Q: The target is the helicase C-terminal domain of the non-structural replication polyprotein from Erysimum latent virus: YWSYRVPKCVAKLFSLPCFNPSEGFIKTTLDFFPSANNLVNSHSVVHISEACGWNAVTISSSQGCTFSDPAFIHLDRNTALLSPSNCLVALTRSRSGVYFKGDFTFLSSLSGSSRMFSLAYSGQPIHLPDFFPEIVF

The starting design is an 86-residue minibinder: SNAEWESVQSDDSALLIVREFFEAFLKKKKREEAEEARTGKVGGGERERRKRERERRQREAMRLIMKLEKRTSRKLIRYLRKVARQ

Where do they meet?

A: Nothing here is measured in a lab, as structures and outcomes alike are computed. The site includes a helical stretch of the target from S44 to C52, loop residues F32, P34 and W54, and a polar patch at D76, R77 and N78. The binder's first helix runs from that patch to the loop residues, while its second lies against the helical stretch.

Q: What happens with R57W, E60M and A61M in the binder's second helix?

A: This variant is predicted to be highly damaging. Originally R57 hydrogen-bonds to the backbone of target E50 and A51, E60 rests against A51, and A61 grazes A51 and C52. The variant has no reliable placement, so its contacts are unknown. Losing arginine's hydrogen bonds or crowding a close approach could be responsible.

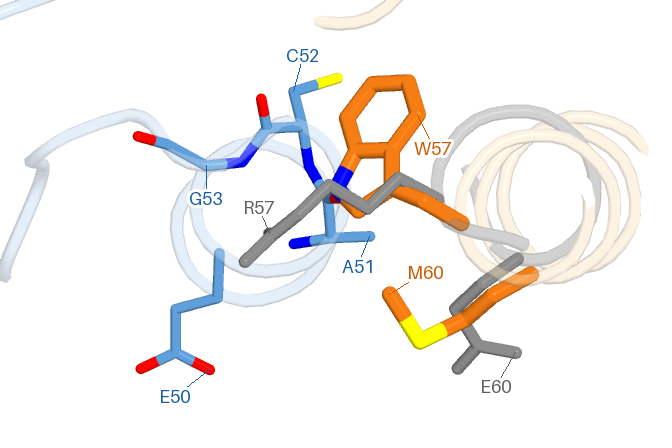
R57W and E60M, overlaid on the earlier pose by target E50 to G53, with old side chains gray, new ones orange and target residues blue. Each close-up shows one of several predicted models, with close polar atoms joined by dashes; only those that persist from model to model count as bonds in the text.

Q: How about F22Y, F25Y and R71K?

A: The calculation strongly disfavors them. In the starting design F25 leans on target C52, F22 brushes it, and R71 just reaches target S44. No dependable complex emerges. The added hydroxyls may suit the nonpolar surface at C52 poorly.

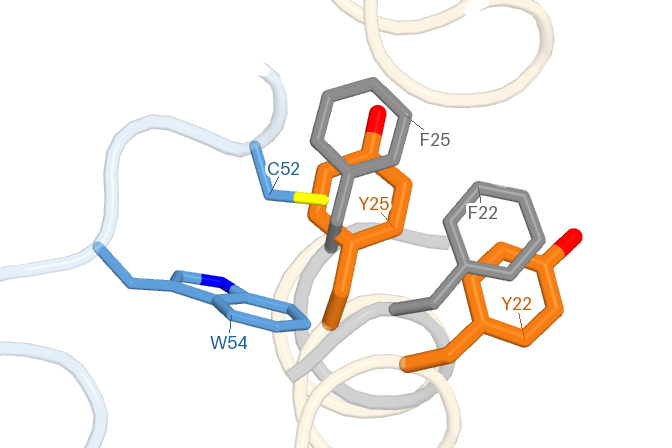
F25Y and F22Y near target C52 and W54.

Q: What do S10R, V42I and Q58E do?

A: They are predicted to be beneficial, and this variant becomes the incumbent. S10 hydrogen-bonds to target N78, whereas R10 lies along R77, N78 and L81 and makes a backbone hydrogen bond with N78. Binder S13 also gains a bond to the backbone of R77. Binder positions 42 and 58 make no lasting contact before or after, so arginine's longer reach is the likeliest explanation.

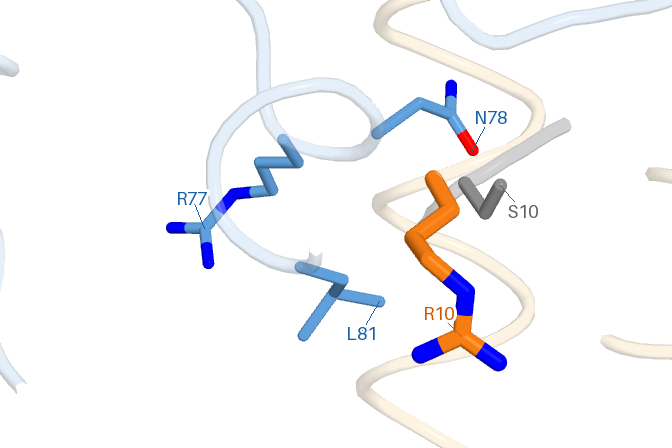
S10R beside target R77, N78 and L81.

Q: On that incumbent, what about F25I, K28L and L68N?

A: Expect a much weaker binder. The mutations replace the ring against target C52, the lysine lying on W54, and a leucine that skims S44. The variant cannot be positioned with confidence, but shorter, branched side chains may fail to cover C52 and W54.

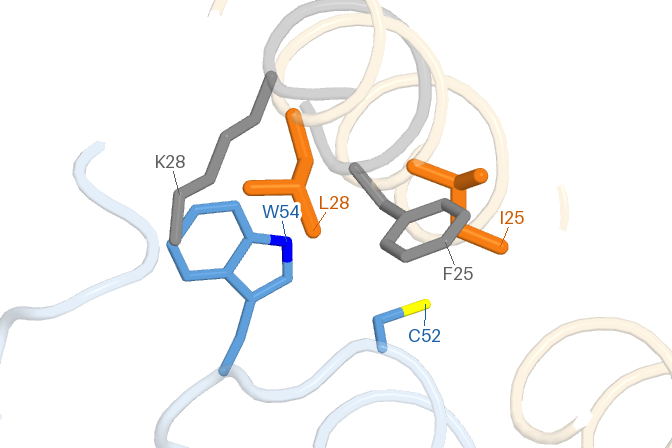
F25I and K28L, overlaid on the earlier pose by target C52 and W54.

Q: And R10S with S73V?

A: The pair is predicted to bind more weakly. Serine keeps the backbone hydrogen bond to target N78 but gives up arginine's packing against R77, N78 and L81. Binder position 73 stays off the interface, which supports the inference that the long side chain at 10 is useful.

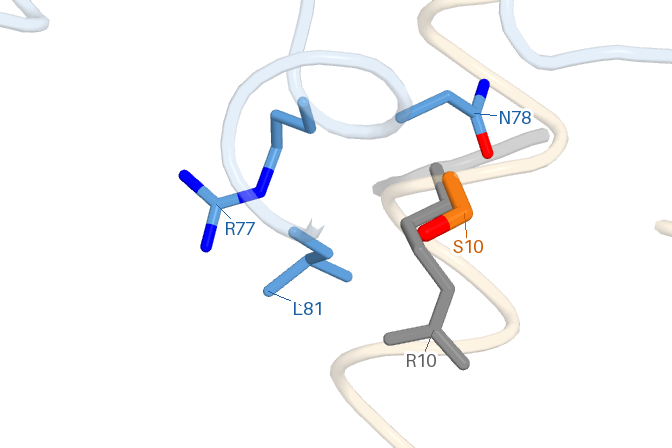
R10S beside target R77, N78 and L81.

Q: How do F21H and F25W fare?

A: They are predicted to be severely deleterious. In the incumbent, F21 nestles among target F32, P34, N38, V45, S49, W54 and A56, with a backbone hydrogen bond to W54, and F25 covers C52. The variant yields no trustworthy pose. Histidine may be too polar for that largely hydrophobic pocket, and tryptophan may fit differently at C52.

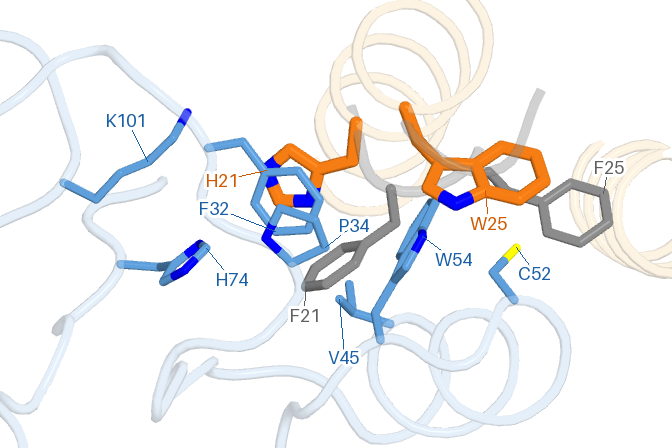
F21H and F25W with target F32, P34, V45, C52, W54, H74 and K101.

Q: What of R10Y, A24I and F25Y?

A: The calculation weighs heavily against this variant, leaving its placement uncertain. It replaces the arginine along target R77, N78 and L81, enlarges the alanine tucked against F32, P34 and W54, and adds a hydroxyl near C52. F25Y also appears in an earlier disfavored variant, making it a suspect, though it is never changed alone.

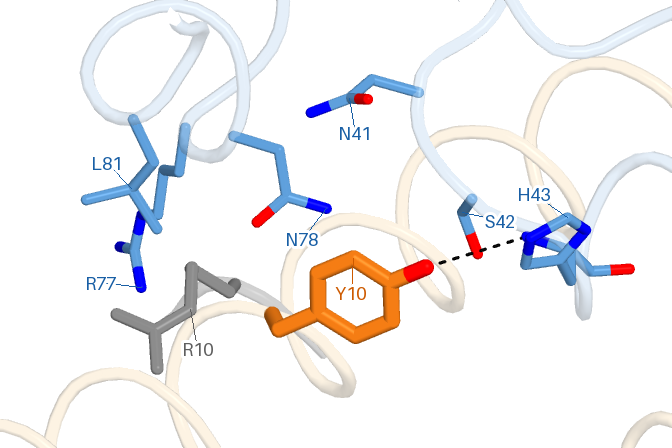
R10Y near target N41 to H43, R77, N78 and L81.

Q: What is the outcome for S13Y and A61W?

A: Much weaker binding is predicted. S13 hydrogen-bonds to target D76 and the backbone of R77, while A61 sits just within reach of A51 and C52. There is no credible pose to inspect, but large rings in place of these small residues could hold the helices off the target.

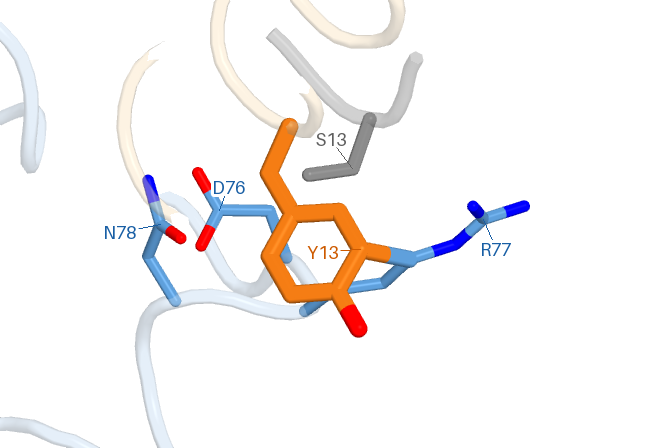
S13Y beside target D76, R77 and N78.

Q: What about A3R and V18G?

A: This variant is predicted to bind more tightly and takes over as incumbent, keeping the earlier S10R, V42I and Q58E. V18 presses against target V45 and I48, which glycine only grazes, and binder position 3 has no stable contact either way. The contacts do not explain the gain, especially as glycine usually destabilizes helices, and neither mutation can be credited alone.

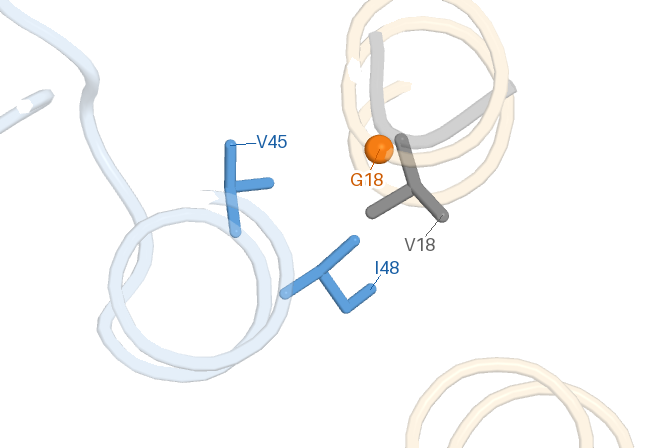
V18G opposite target V45 and I48.

Q: How do Q9L, I17Y and R57Q compare with that?

A: They are predicted to be very damaging. Q9 lies against target R77, but leucine merely brushes N78. Y17 keeps isoleucine's contacts with V45 and D76 and adds a hydrogen bond to H74. Q57 touches A51 and C52 without arginine's bonds to the target backbone.

Elsewhere, binder D12 gains a salt bridge with R77 and F21 reaches H74, but R10 loses R77, E20 loses F32 and F21 loses P34. The first helix seems to shift, and the new contacts apparently do not compensate.

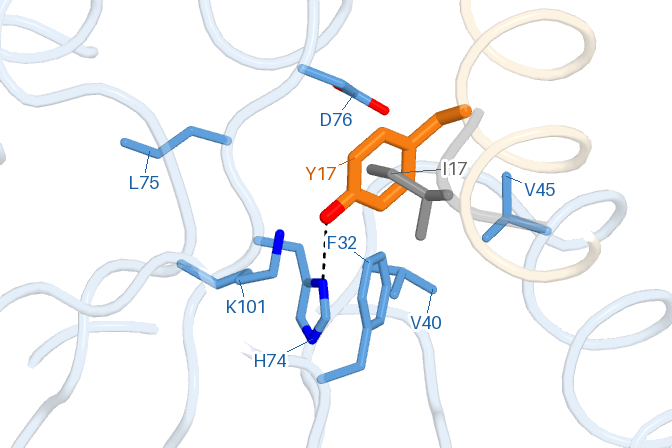
I17Y among target F32, V40, V45, H74 to D76 and K101.

Q: And Q9W, E20Y and F21V?

A: A far weaker binder is expected. W9 still meets target R77 and Y20 still meets F32, but the salt bridge from E20 to target K101 disappears. V21 reaches only C52 and W54, vacating most of the pocket. Despite new polar contacts from binder D12, S13 and R71, packing is also lost at R10, F22 and A24. The emptied pocket and missing salt bridge are plausible causes.

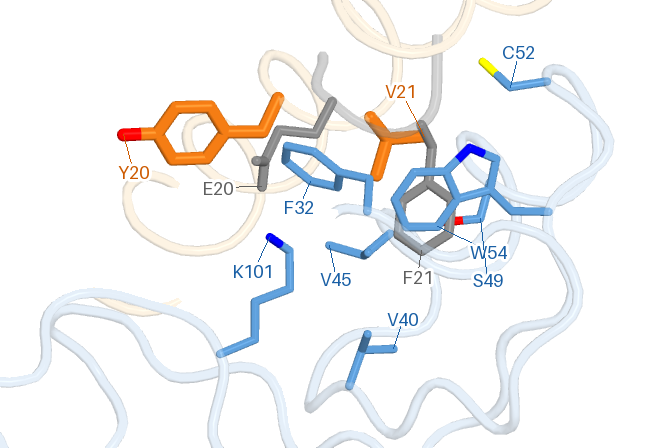
F21V and E20Y with target F32, V40, V45, S49, C52, W54 and K101.

Q: What happens with R10W, S13D and R57W?

A: The variant is strongly disfavored, with no convincing docked structure. It replaces R10 along target R77, N78 and L81, and both S13 and R57, which bond to the target backbone. Aspartate at 13 might be repelled by target D76, and tryptophan at 57 is unlikely to reproduce arginine's bonds.

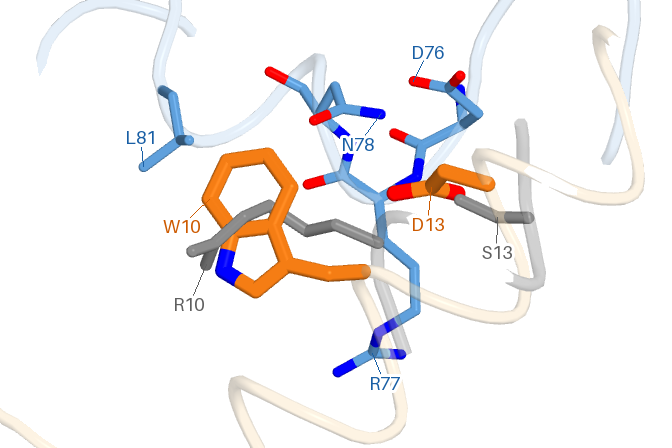
R10W and S13D, overlaid on the earlier pose by target D76 to N78 and L81.

Q: How about I17K and L68V?

A: They are predicted to be sharply deleterious. I17 sits against target V45 and D76, and L68 against S44. Lysine could in principle pair with D76, but no reliable arrangement appears. Burying its charge beside V45 may be costly, and valine is both shorter than leucine and less comfortable in a helix.

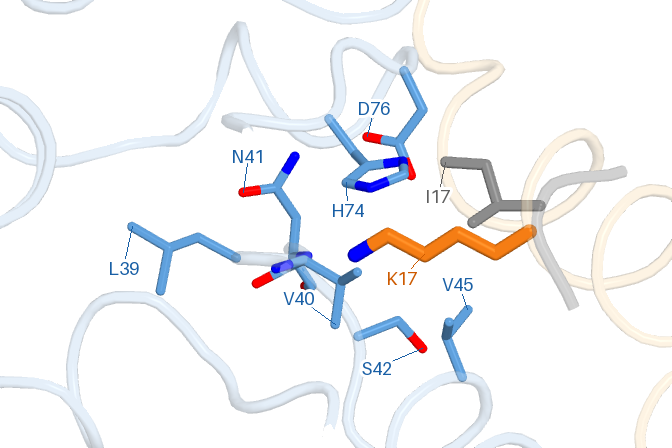
I17K, overlaid on the earlier pose by target L39 to S42, V45, H74 and D76.

Q: What do D12Y, K27A and E60S do?

A: Their effect is predicted to be neutral, so the incumbent stays. Binder positions 12 and 27 have no persistent contact before or after. S60 scarcely reaches target A51, where glutamate rests, and F21 loses its backbone bond to W54, suggesting that neither interaction is essential.

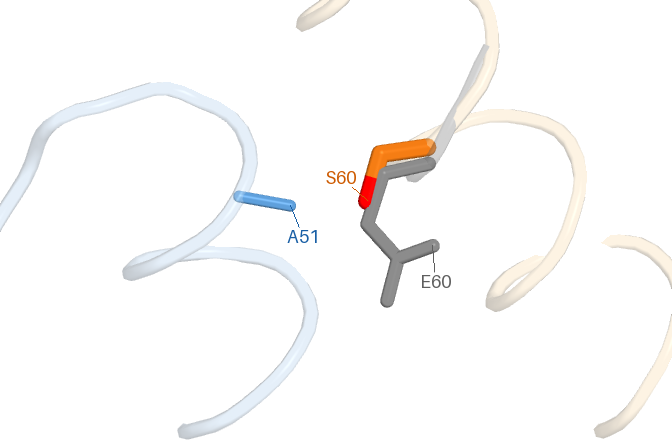
E60S beside target A51.

Q: And A24Q, F25V and L64A?

A: This set is predicted to bind far more weakly. Q24 keeps target F32 and P34 and adds W54, V25 touches C52 and W54, and A64 retains I48 but loses H47. Binder I17, F21 and R57 gain contacts, while F22 leaves C52, K28 leaves W54 and F21 loses its backbone bond. Shrinking two hydrophobic side chains probably buries less surface, even where contacts persist.

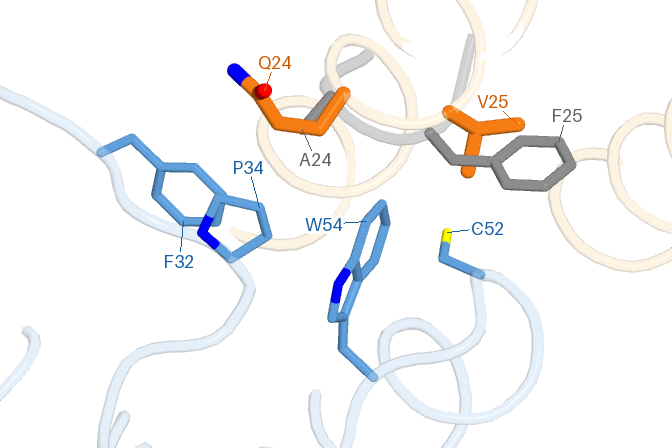
A24Q and F25V with target F32, P34, C52 and W54.

Q: What about R10A with A14F?

A: The pair is predicted to be tolerated, about level with the incumbent, and is not kept. Alanine at 10 retains only faint contact with target R77 and N78. Phenylalanine at 14 lies firmly against S42, V45, D76 and N78, which A14 only skirts. Since the R10S variant is disfavored, the new ring may be making up for the missing arginine.

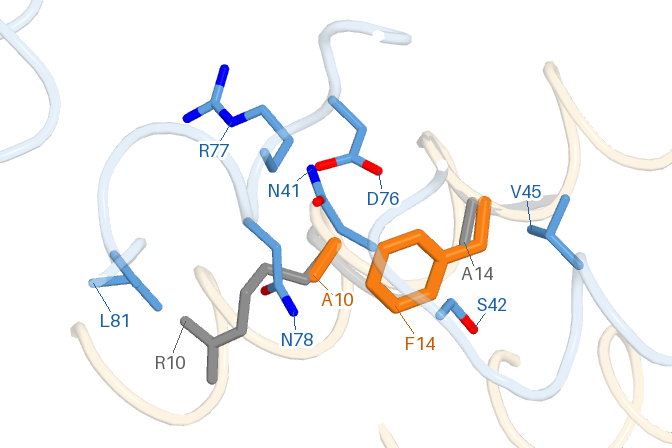
A14F and R10A with target N41, S42, V45, D76 to N78 and L81.

Q: Which design is best overall?

A: The one carrying A3R, S10R, V18G, V42I and Q58E is predicted to bind far more tightly than the start, with a confidently modelled interface: SNREWESVQRDDSALLIGREFFEAFLKKKKREEAEEARTGKIGGGERERRKRERERREREAMRLIMKLEKRTSRKLIRYLRKVARQ

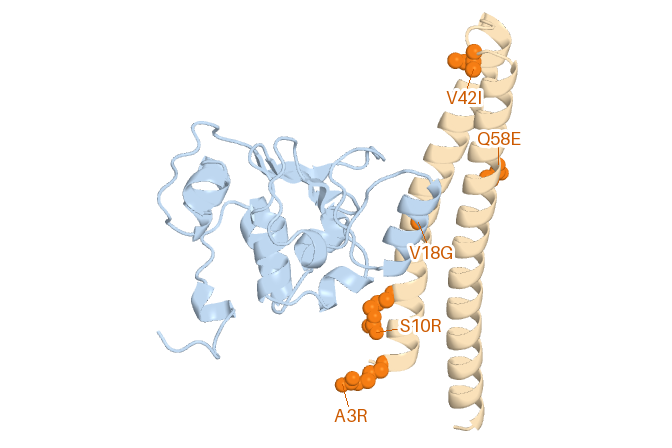
The final complex, with the target pale blue, the binder pale orange and side chains that differ from the start as orange spheres.

Q: What does this target want from a binder?

A: The predictions favor a hydrophobic center, with binder F21 in the pocket around target F32, V45 and W54, I17 against V45, F25 over C52 and L64 against H47 and I48. Around it they favor a long arginine at 10 along target R77, N78 and L81, serine at 13 and arginine at 57 bonding to the target backbone, and E20 paired with target K101. Binder positions 12, 27 and 60 appear forgiving, and 18 can be as small as glycine.

Because the mutations come in groups, individual roles remain inferences. Still, the calculation argues against shrinking F21 or F25, adding polarity at 17, 21 or 25, replacing R57, and putting bulk at 13, 24 or 61.